# Shaping a nanobody against Modifier of suppressor tRNAs

A lone tryptophan marks the binding site on the target, Modifier of suppressor tRNAs. It sits in a strand, on a surface it shares with histidines, hydrophobic side chains and charges of both signs.

Target sequence: MKNSITQDQFEDIQFDPSLVVVQKEHTHGKEWHITTLYVFDKVGDKTAVAIYEREITAQGTTYSKVK

Starting nanobody: QLQLVESGGGLVQPGGSLRLSCEASGFTSDILYMGWYRQAPGKQRELVAFIGSLGGTLYADSVKGRFTISRDNAKNTVYLQMNSLRPEDTAIYYCATLVRIDDSVEGAKEYWGKGTPVTVSS

Co-folded model of the target and the binder:
């Protein structure tokens, strides 16, 4: 279930040096972009304990917590 | 099993309309986007339109103003309304989706339907 979050909440996760975060990108053309943050308990884990998304479209940018 | 089933293709005269449907089954609430691509004979597959999980849309320049993508979340179905069709719209139209199948960094996967042919001809 996705829950809306703020840009600040997303960036707090994205740039927190104490977290184990992997960032992945998916794009279509120049106008659509998903950035996914995968948060893990420790380095080497395969399953994220939290997942966050930023979706950029021509209509705007949204941020969500997926897990 | 994850499946995409397209329908609504056919033969239509220039200026006519068609509505394509793509029903996704076996999917969870983790669909990241759904969309339409097309491939004409002898050409590369190209993006036509897609719609993101929160309703954002993107259209190829060649179809803007003529095609409209929409989504019915209750039915897990995406539609492509094609108006003012031209012979150059003739192609096989494919539904595609990006789906998160697990919580790993490689768990976002693309799935494709088998395609529905559209012919615009007199």

All structures and binding effects here are computed predictions, and none is an experimental measurement. Residues are numbered sequentially along each chain, without an antibody numbering scheme.

The binder initially uses all three variable loops: Y33 in CDR1 and F50 in CDR2 rest against target H28 and W32, while CDR3 reaches target Y38, F40 and I51. Each design is compared with the working design, the best so far.

## Design 1: L54N

Is L54N favourable or unfavourable for binding?

Prediction: Strongly favourable.

In CDR2, the binder's L54 only grazes target T62. Asparagine lies against target E55 and T62, forming a backbone hydrogen bond with E55 and a hydrogen bond with T62. A small amide probably suits this polar patch better than leucine does. Elsewhere, binder L32 meets target I34, and binder D30 gains a salt bridge to target K2 while approaching the like-charged E53. L54N enters the working design.

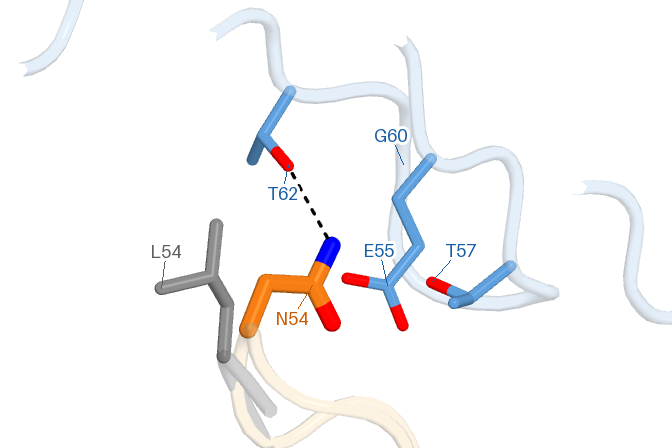
L54N, with the old side chain in gray, the new one in orange, and target E55, T57, G60 and T62 in blue. Here and below, any dashes link polar atoms that lie close in one sampled model; a bond that most other predictions lack is treated as absent in the text.

## Design 2: F50H

Does F50H improve complementarity with the target?

Prediction: No, binding worsens.

Either ring at this CDR2 position rests on target H28 and W32. Histidine is smaller and more polar, so it may cover them less effectively. Binder V105 also loses contact with target K24. The working design keeps F50.

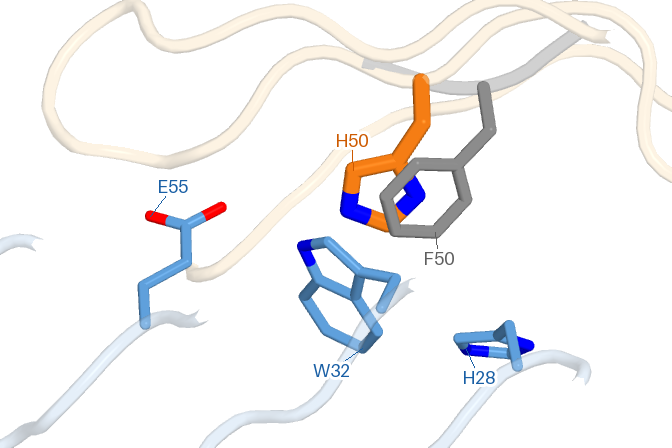
F50H beside target H28, W32 and E55.

## Design 3: N54L+S104T+K109E

Would N54L+S104T+K109E strengthen the binder's grip?

Prediction: No, it weakens the grip greatly.

Leucine at binder position 54 still touches target T62 but gives up the hydrogen bonds to E55 and T62. Binder S53 also loses its bonds to target E55, and binder E106 its salt bridge to target K24. In CDR3, position 104 stays peripheral and 109 has no lasting contact with either charge. N54L is the likeliest cause, although it is not isolated here. All three replacements are dropped.

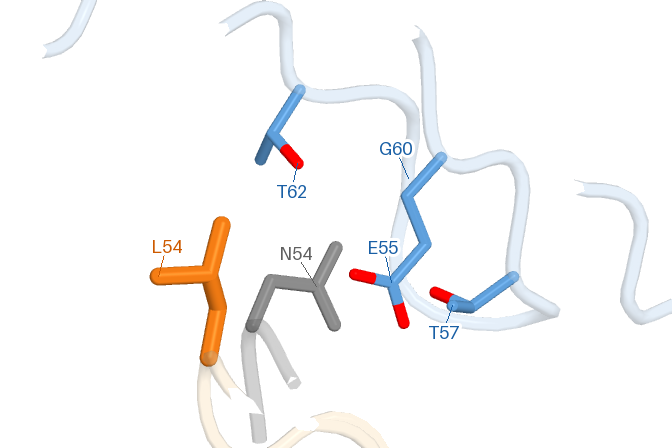
N54L beside target E55, T57, G60 and T62.

## Design 4: N54L+D103L+S104T

Is N54L+D103L+S104T favourable or unfavourable for binding?

Prediction: Strongly unfavourable.

Binder position 54 again loses its hydrogen bonds, and the D30 and L32 contacts gained in design 1 disappear. In CDR3, L103 keeps the backbone pairing with target A48 and adds contact with T47, but cannot form aspartate's salt bridge to K67. Binder T104, like serine, only skims the target. Both polar losses may contribute, and the working design stands.

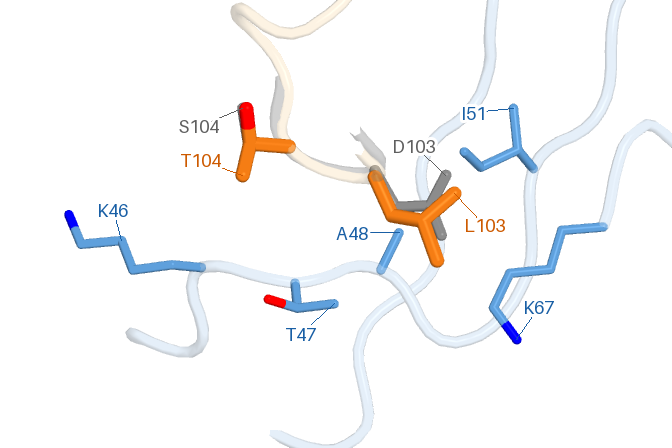
D103L+S104T near target K46, T47, A48, I51 and K67.

## Design 5: F50S+L58E+L98E

Does F50S+L58E+L98E improve the fit at the interface?

Prediction: Yes, binding improves.

In CDR2, L58 touches target E31, whereas E58 lies along the G29–E31 loop and hydrogen-bonds to the backbone of K30 and E31. In CDR3, E98 keeps leucine's contact with target H26 and adds hydrogen bonds to H26 and H28. Binder S50 gives up phenylalanine's aromatic contacts, and binder L32 shifts from target I34 to W32.

The new hydrogen bonds plausibly outweigh the lost packing, but this design cannot apportion credit. All three replacements are carried forward.

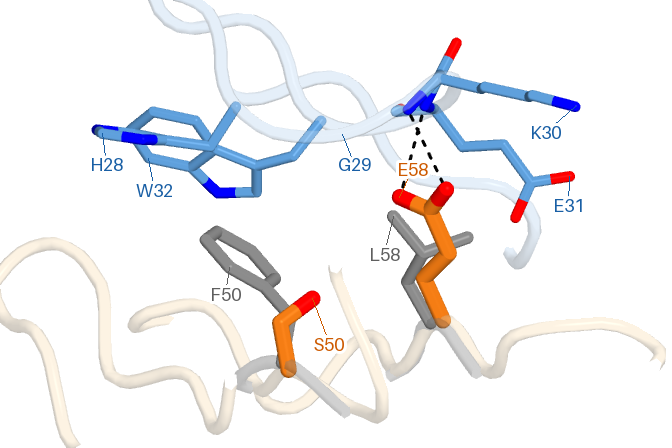
F50S+L58E beside target H28, G29, K30, E31 and W32.

## Design 6: E58L

Would E58L tighten the binder's hold on the target?

Prediction: No, it loosens the hold sharply.

This reversal isolates binder position 58. Leucine touches target E31 and W32, but its side chain cannot hydrogen-bond to the loop backbone. Binder S53 also loses its bonds to target E55, and a few gains elsewhere in CDR2 do not compensate. Glutamate's bonds appear worth the price of sitting near the negative target E31, so E58 stays.

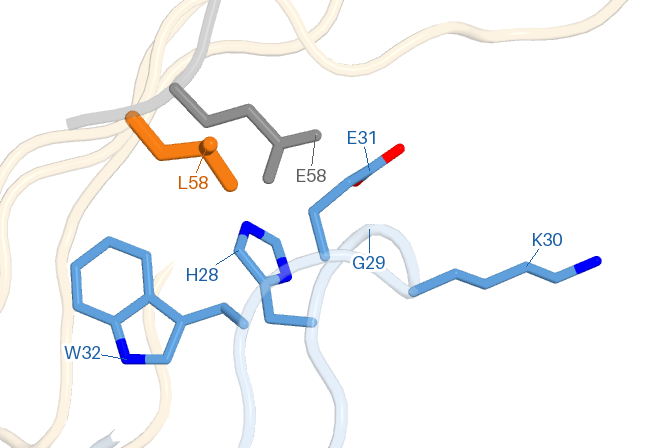
E58L beside the target stretch from H28 to W32.

## Design 7: E98D+D103N+A108S

Is E98D+D103N+A108S favourable or unfavourable for binding?

Prediction: Unfavourable.

All three lie in CDR3. The shorter D98 still hydrogen-bonds to target H26 and H28, and binder position 108 trades a faint contact with target H26 for one with Y38. Neutral N103 preserves the backbone bond to target A48 but loses the salt bridge to K67. That missing charge is a plausible, unproven cause. None of the three is kept.

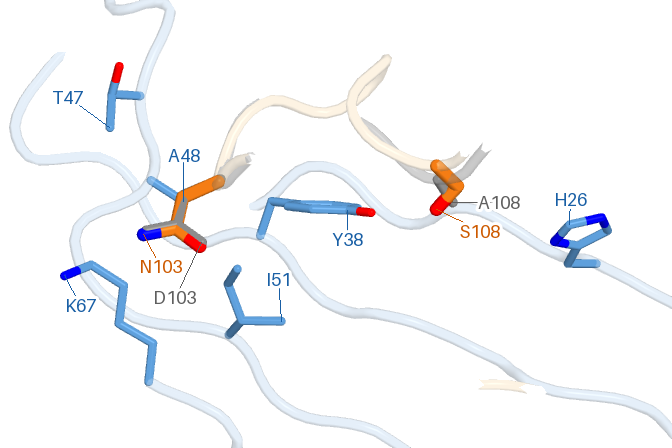
D103N+A108S with target H26, Y38, A48, I51 and K67.

## Design 8: R100E

Does R100E improve complementarity at the interface?

Prediction: No, binding becomes much worse.

R100 in CDR3 forms a salt bridge with target E53, hydrogen-bonds to T36 and leans on I51. Glutamate would put a negative charge near E53, so repulsion is a reasonable guess. The variant cannot be placed reliably on the target, which leaves its contacts unknown. R100 is retained.

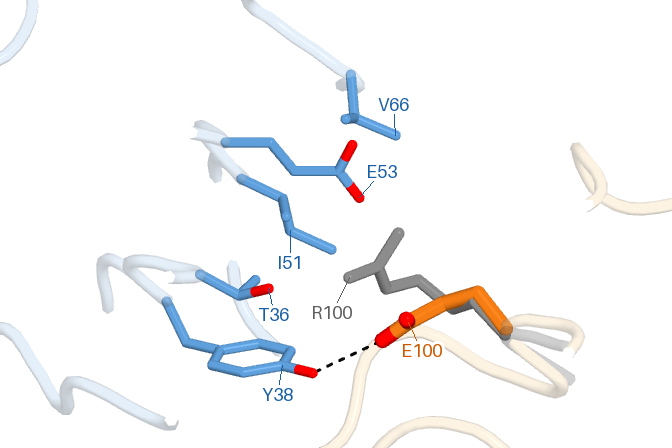
R100E with target T36, Y38, I51, E53 and V66.

## Design 9: V105P

Would V105P strengthen how the binder grips the target?

Prediction: No, binding stays roughly where it is.

V105 in CDR3 covers a largely hydrophobic patch formed by target V22, K24, Y38 and F40. Proline, also compact and nonpolar, reaches the same residues and seems to do the same job. The working design keeps valine.

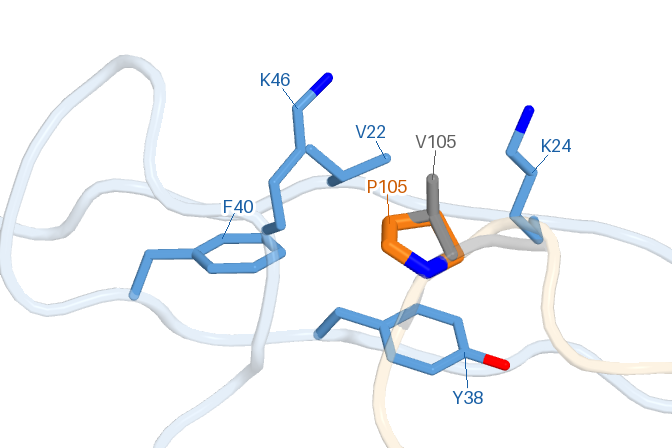
V105P against target V22, K24, Y38 and F40.

## Design 10: K109R

Is K109R favourable or unfavourable for binding?

Prediction: Neither; it looks neutral.

Neither positive side chain at this CDR3 position engages the target consistently, which probably explains the indifference. Binder R100 loses its hydrogen bond to target T36 without evident cost. K109 stays.

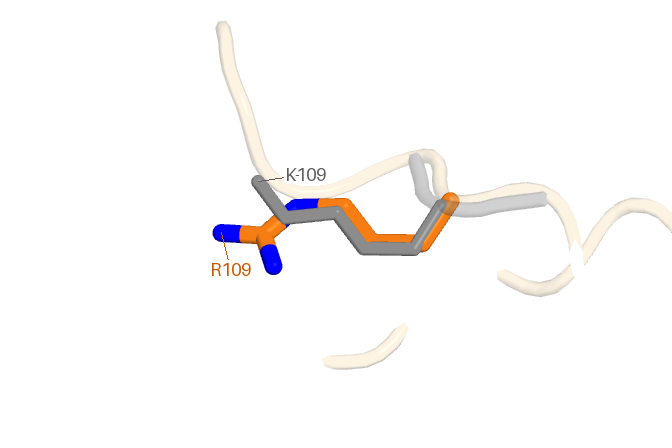
K109R, with no target residue near enough to be drawn.

## Design 11: S53Y

Does S53Y give a better match to the target surface?

Prediction: No, binding is essentially unchanged.

S53 in CDR2 hydrogen-bonds to target K2 and E55. Tyrosine keeps only the backbone bond to E55 and rests against K2 instead. The added packing may offset the lost bonds. Serine remains in the working design.

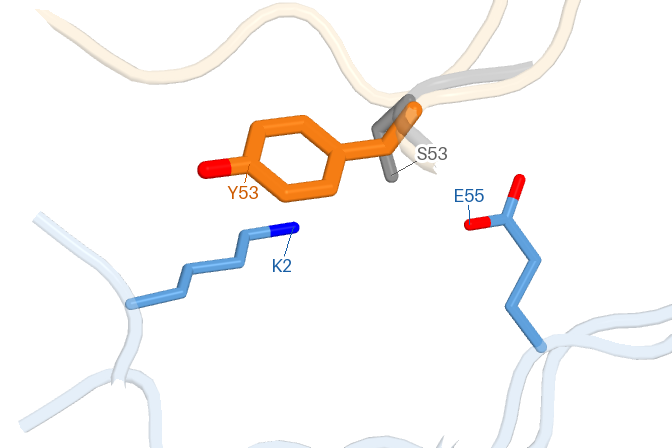
S53Y beside target K2 and E55.

## Design 12: S104T

Would S104T strengthen the binder's grip?

Prediction: Yes, it strengthens binding.

Serine and threonine both merely brush target Y38 and K46, so the contacts do not explain the gain. Threonine's branched side chain might steady CDR3. The result suggests that its companion replacements caused the losses in designs 3 and 4. S104T joins the working design.

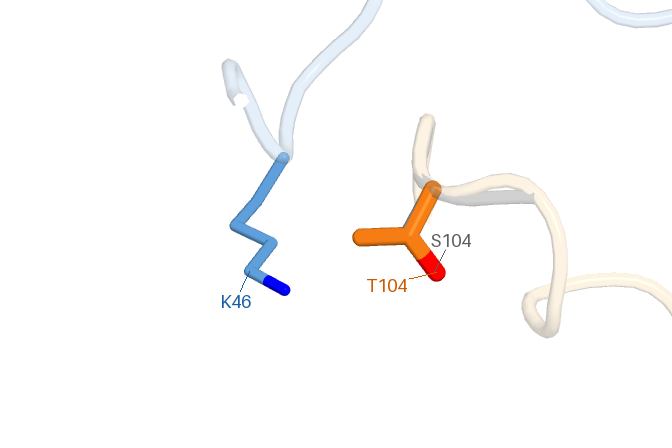
S104T near target K46.

## Design 13: R100T

Is R100T favourable or unfavourable for binding?

Prediction: Strongly unfavourable.

In the working design, binder R100 hydrogen-bonds to target T36 and Y38, lies against I51 and pairs with E53. Threonine retains only a glancing contact with E53. Since this replacement adds no negative charge, losing arginine's reach and positive charge appears damaging enough. R100 stays.

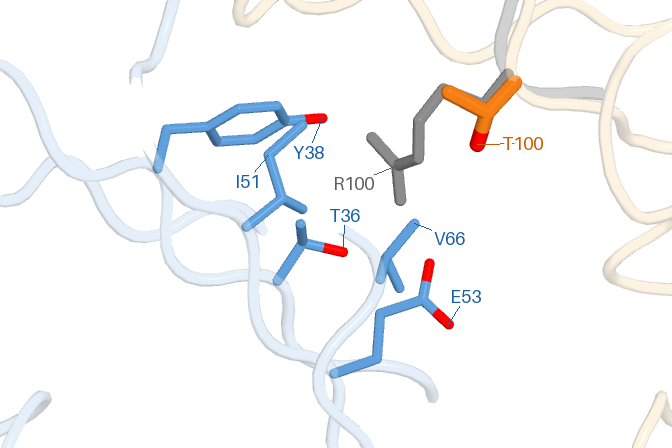
R100T with target T36, Y38, I51, E53 and V66.

## Design 14: V105L

Does V105L improve complementarity with the target?

Prediction: No, binding is about the same.

Leucine covers target V22, K24, Y38 and F40 as valine does, and adds a backbone hydrogen bond to K24 without clear benefit. Taken with proline, this suggests that the patch accepts several modest nonpolar shapes. Binder V105 is kept.

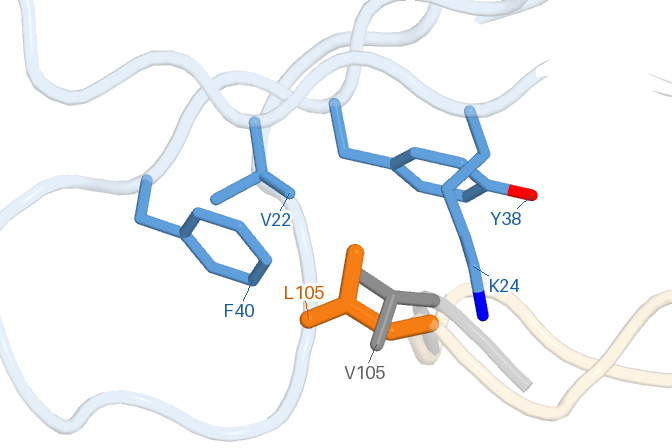
V105L against target V22, K24, Y38 and F40.

## Design 15: Y33S+G56T+V105W

Would Y33S+G56T+V105W give the binder a firmer hold?

Prediction: No, the hold becomes far weaker.

No dependable bound arrangement emerges, so only the old contacts offer clues. Y33S removes the CDR1 ring that lies on target H28 and W32. G56T adds bulk in CDR2 near target T57 and Q59, and V105W may overfill the patch around target Y38 and F40. Any of these could be responsible, and none is adopted.

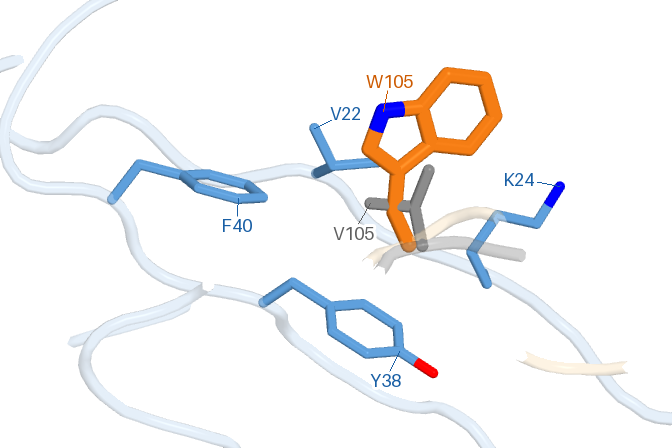
V105W with target V22, K24, Y38 and F40.

## Design 16: D30E+L32I+N54I

Is D30E+L32I+N54I favourable or unfavourable for binding?

Prediction: Strongly unfavourable.

In CDR1, E30 turns a marginal contact with target K2 into a salt bridge, and I32 touches target W32 as leucine does. Binder I54 still lies against target E55 and T62 but lacks asparagine's hydrogen bonds. The parallel with leucine points to position 54, although the CDR1 replacements may share the blame. The working design is unchanged.

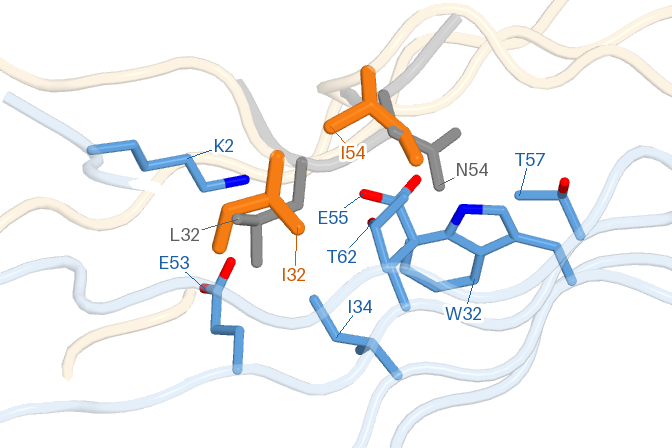
L32I+N54I with target residues including W32, I34, E55 and T62.

## Design 17: L32F+T57R+R100Y

Does L32F+T57R+R100Y improve the fit to the target?

Prediction: No, binding worsens greatly.

Binder F32 extends its contact from target W32 to H26 and I34, while R57 in CDR2 keeps the backbone bond to target Q59. Binder Y100 hydrogen-bonds to target T36 and E53, but loses the salt bridge and the contacts with Y38 and I51. Losing arginine is a likely cause, consistent with designs 8 and 13, though not isolated here. These replacements are discarded.

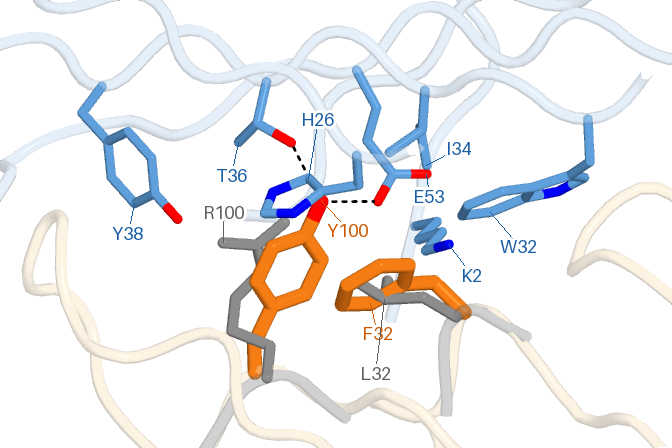
L32F+R100Y with target residues including H26, W32, I34, T36, Y38 and E53.

## The final design: F50S+L54N+L58E+L98E+S104T

The best design overall is design 12, which inherits the replacements of designs 1 and 5. It is predicted to bind far better than the starting nanobody, and its interface is modelled with confidence.

Final sequence: QLQLVESGGGLVQPGGSLRLSCEASGFTSDILYMGWYRQAPGKQRELVASIGSNGGTEYADSVKGRFTISRDNAKNTVYLQMNSLRPEDTAIYYCATEVRIDDTVEGAKEYWGKGTPVTVSS

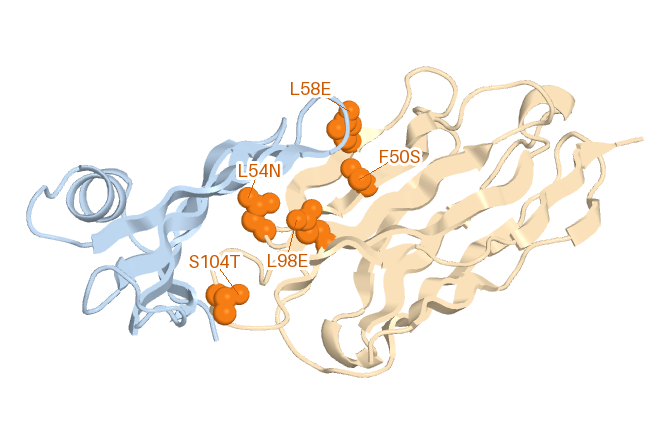
The final complex, with the target in pale blue, the binder in pale orange and the side chains that differ from the start as orange spheres.

## What this target wants from a binder

The predictions favour well-placed polar groups. The clearest cases are asparagine at binder position 54, bonding to target E55 and T62; glutamate at 58, bonding to the backbone of target K30 and E31; and arginine at 100, reaching target E53. Threonine at 104 also helps, for reasons the contacts leave open.

Support is less direct, coming from combined replacements, for glutamate at binder position 98 beside target H26 and H28, aspartate at 103 opposite target K67, and an aromatic ring at 33 on target H28 and W32. At binder position 105, valine, proline and leucine serve about equally, and S53Y and K109R are tolerated.

The predictions argue against leucine at binder position 54 or 58, probably isoleucine at 54, histidine in place of phenylalanine at 50, and giving up R100. They also suggest caution about removing the charge at 103 or putting a very large ring at 105. At the target's polar patches, they generally favour keeping hydrogen bonds and salt bridges over trading them for hydrophobic contact.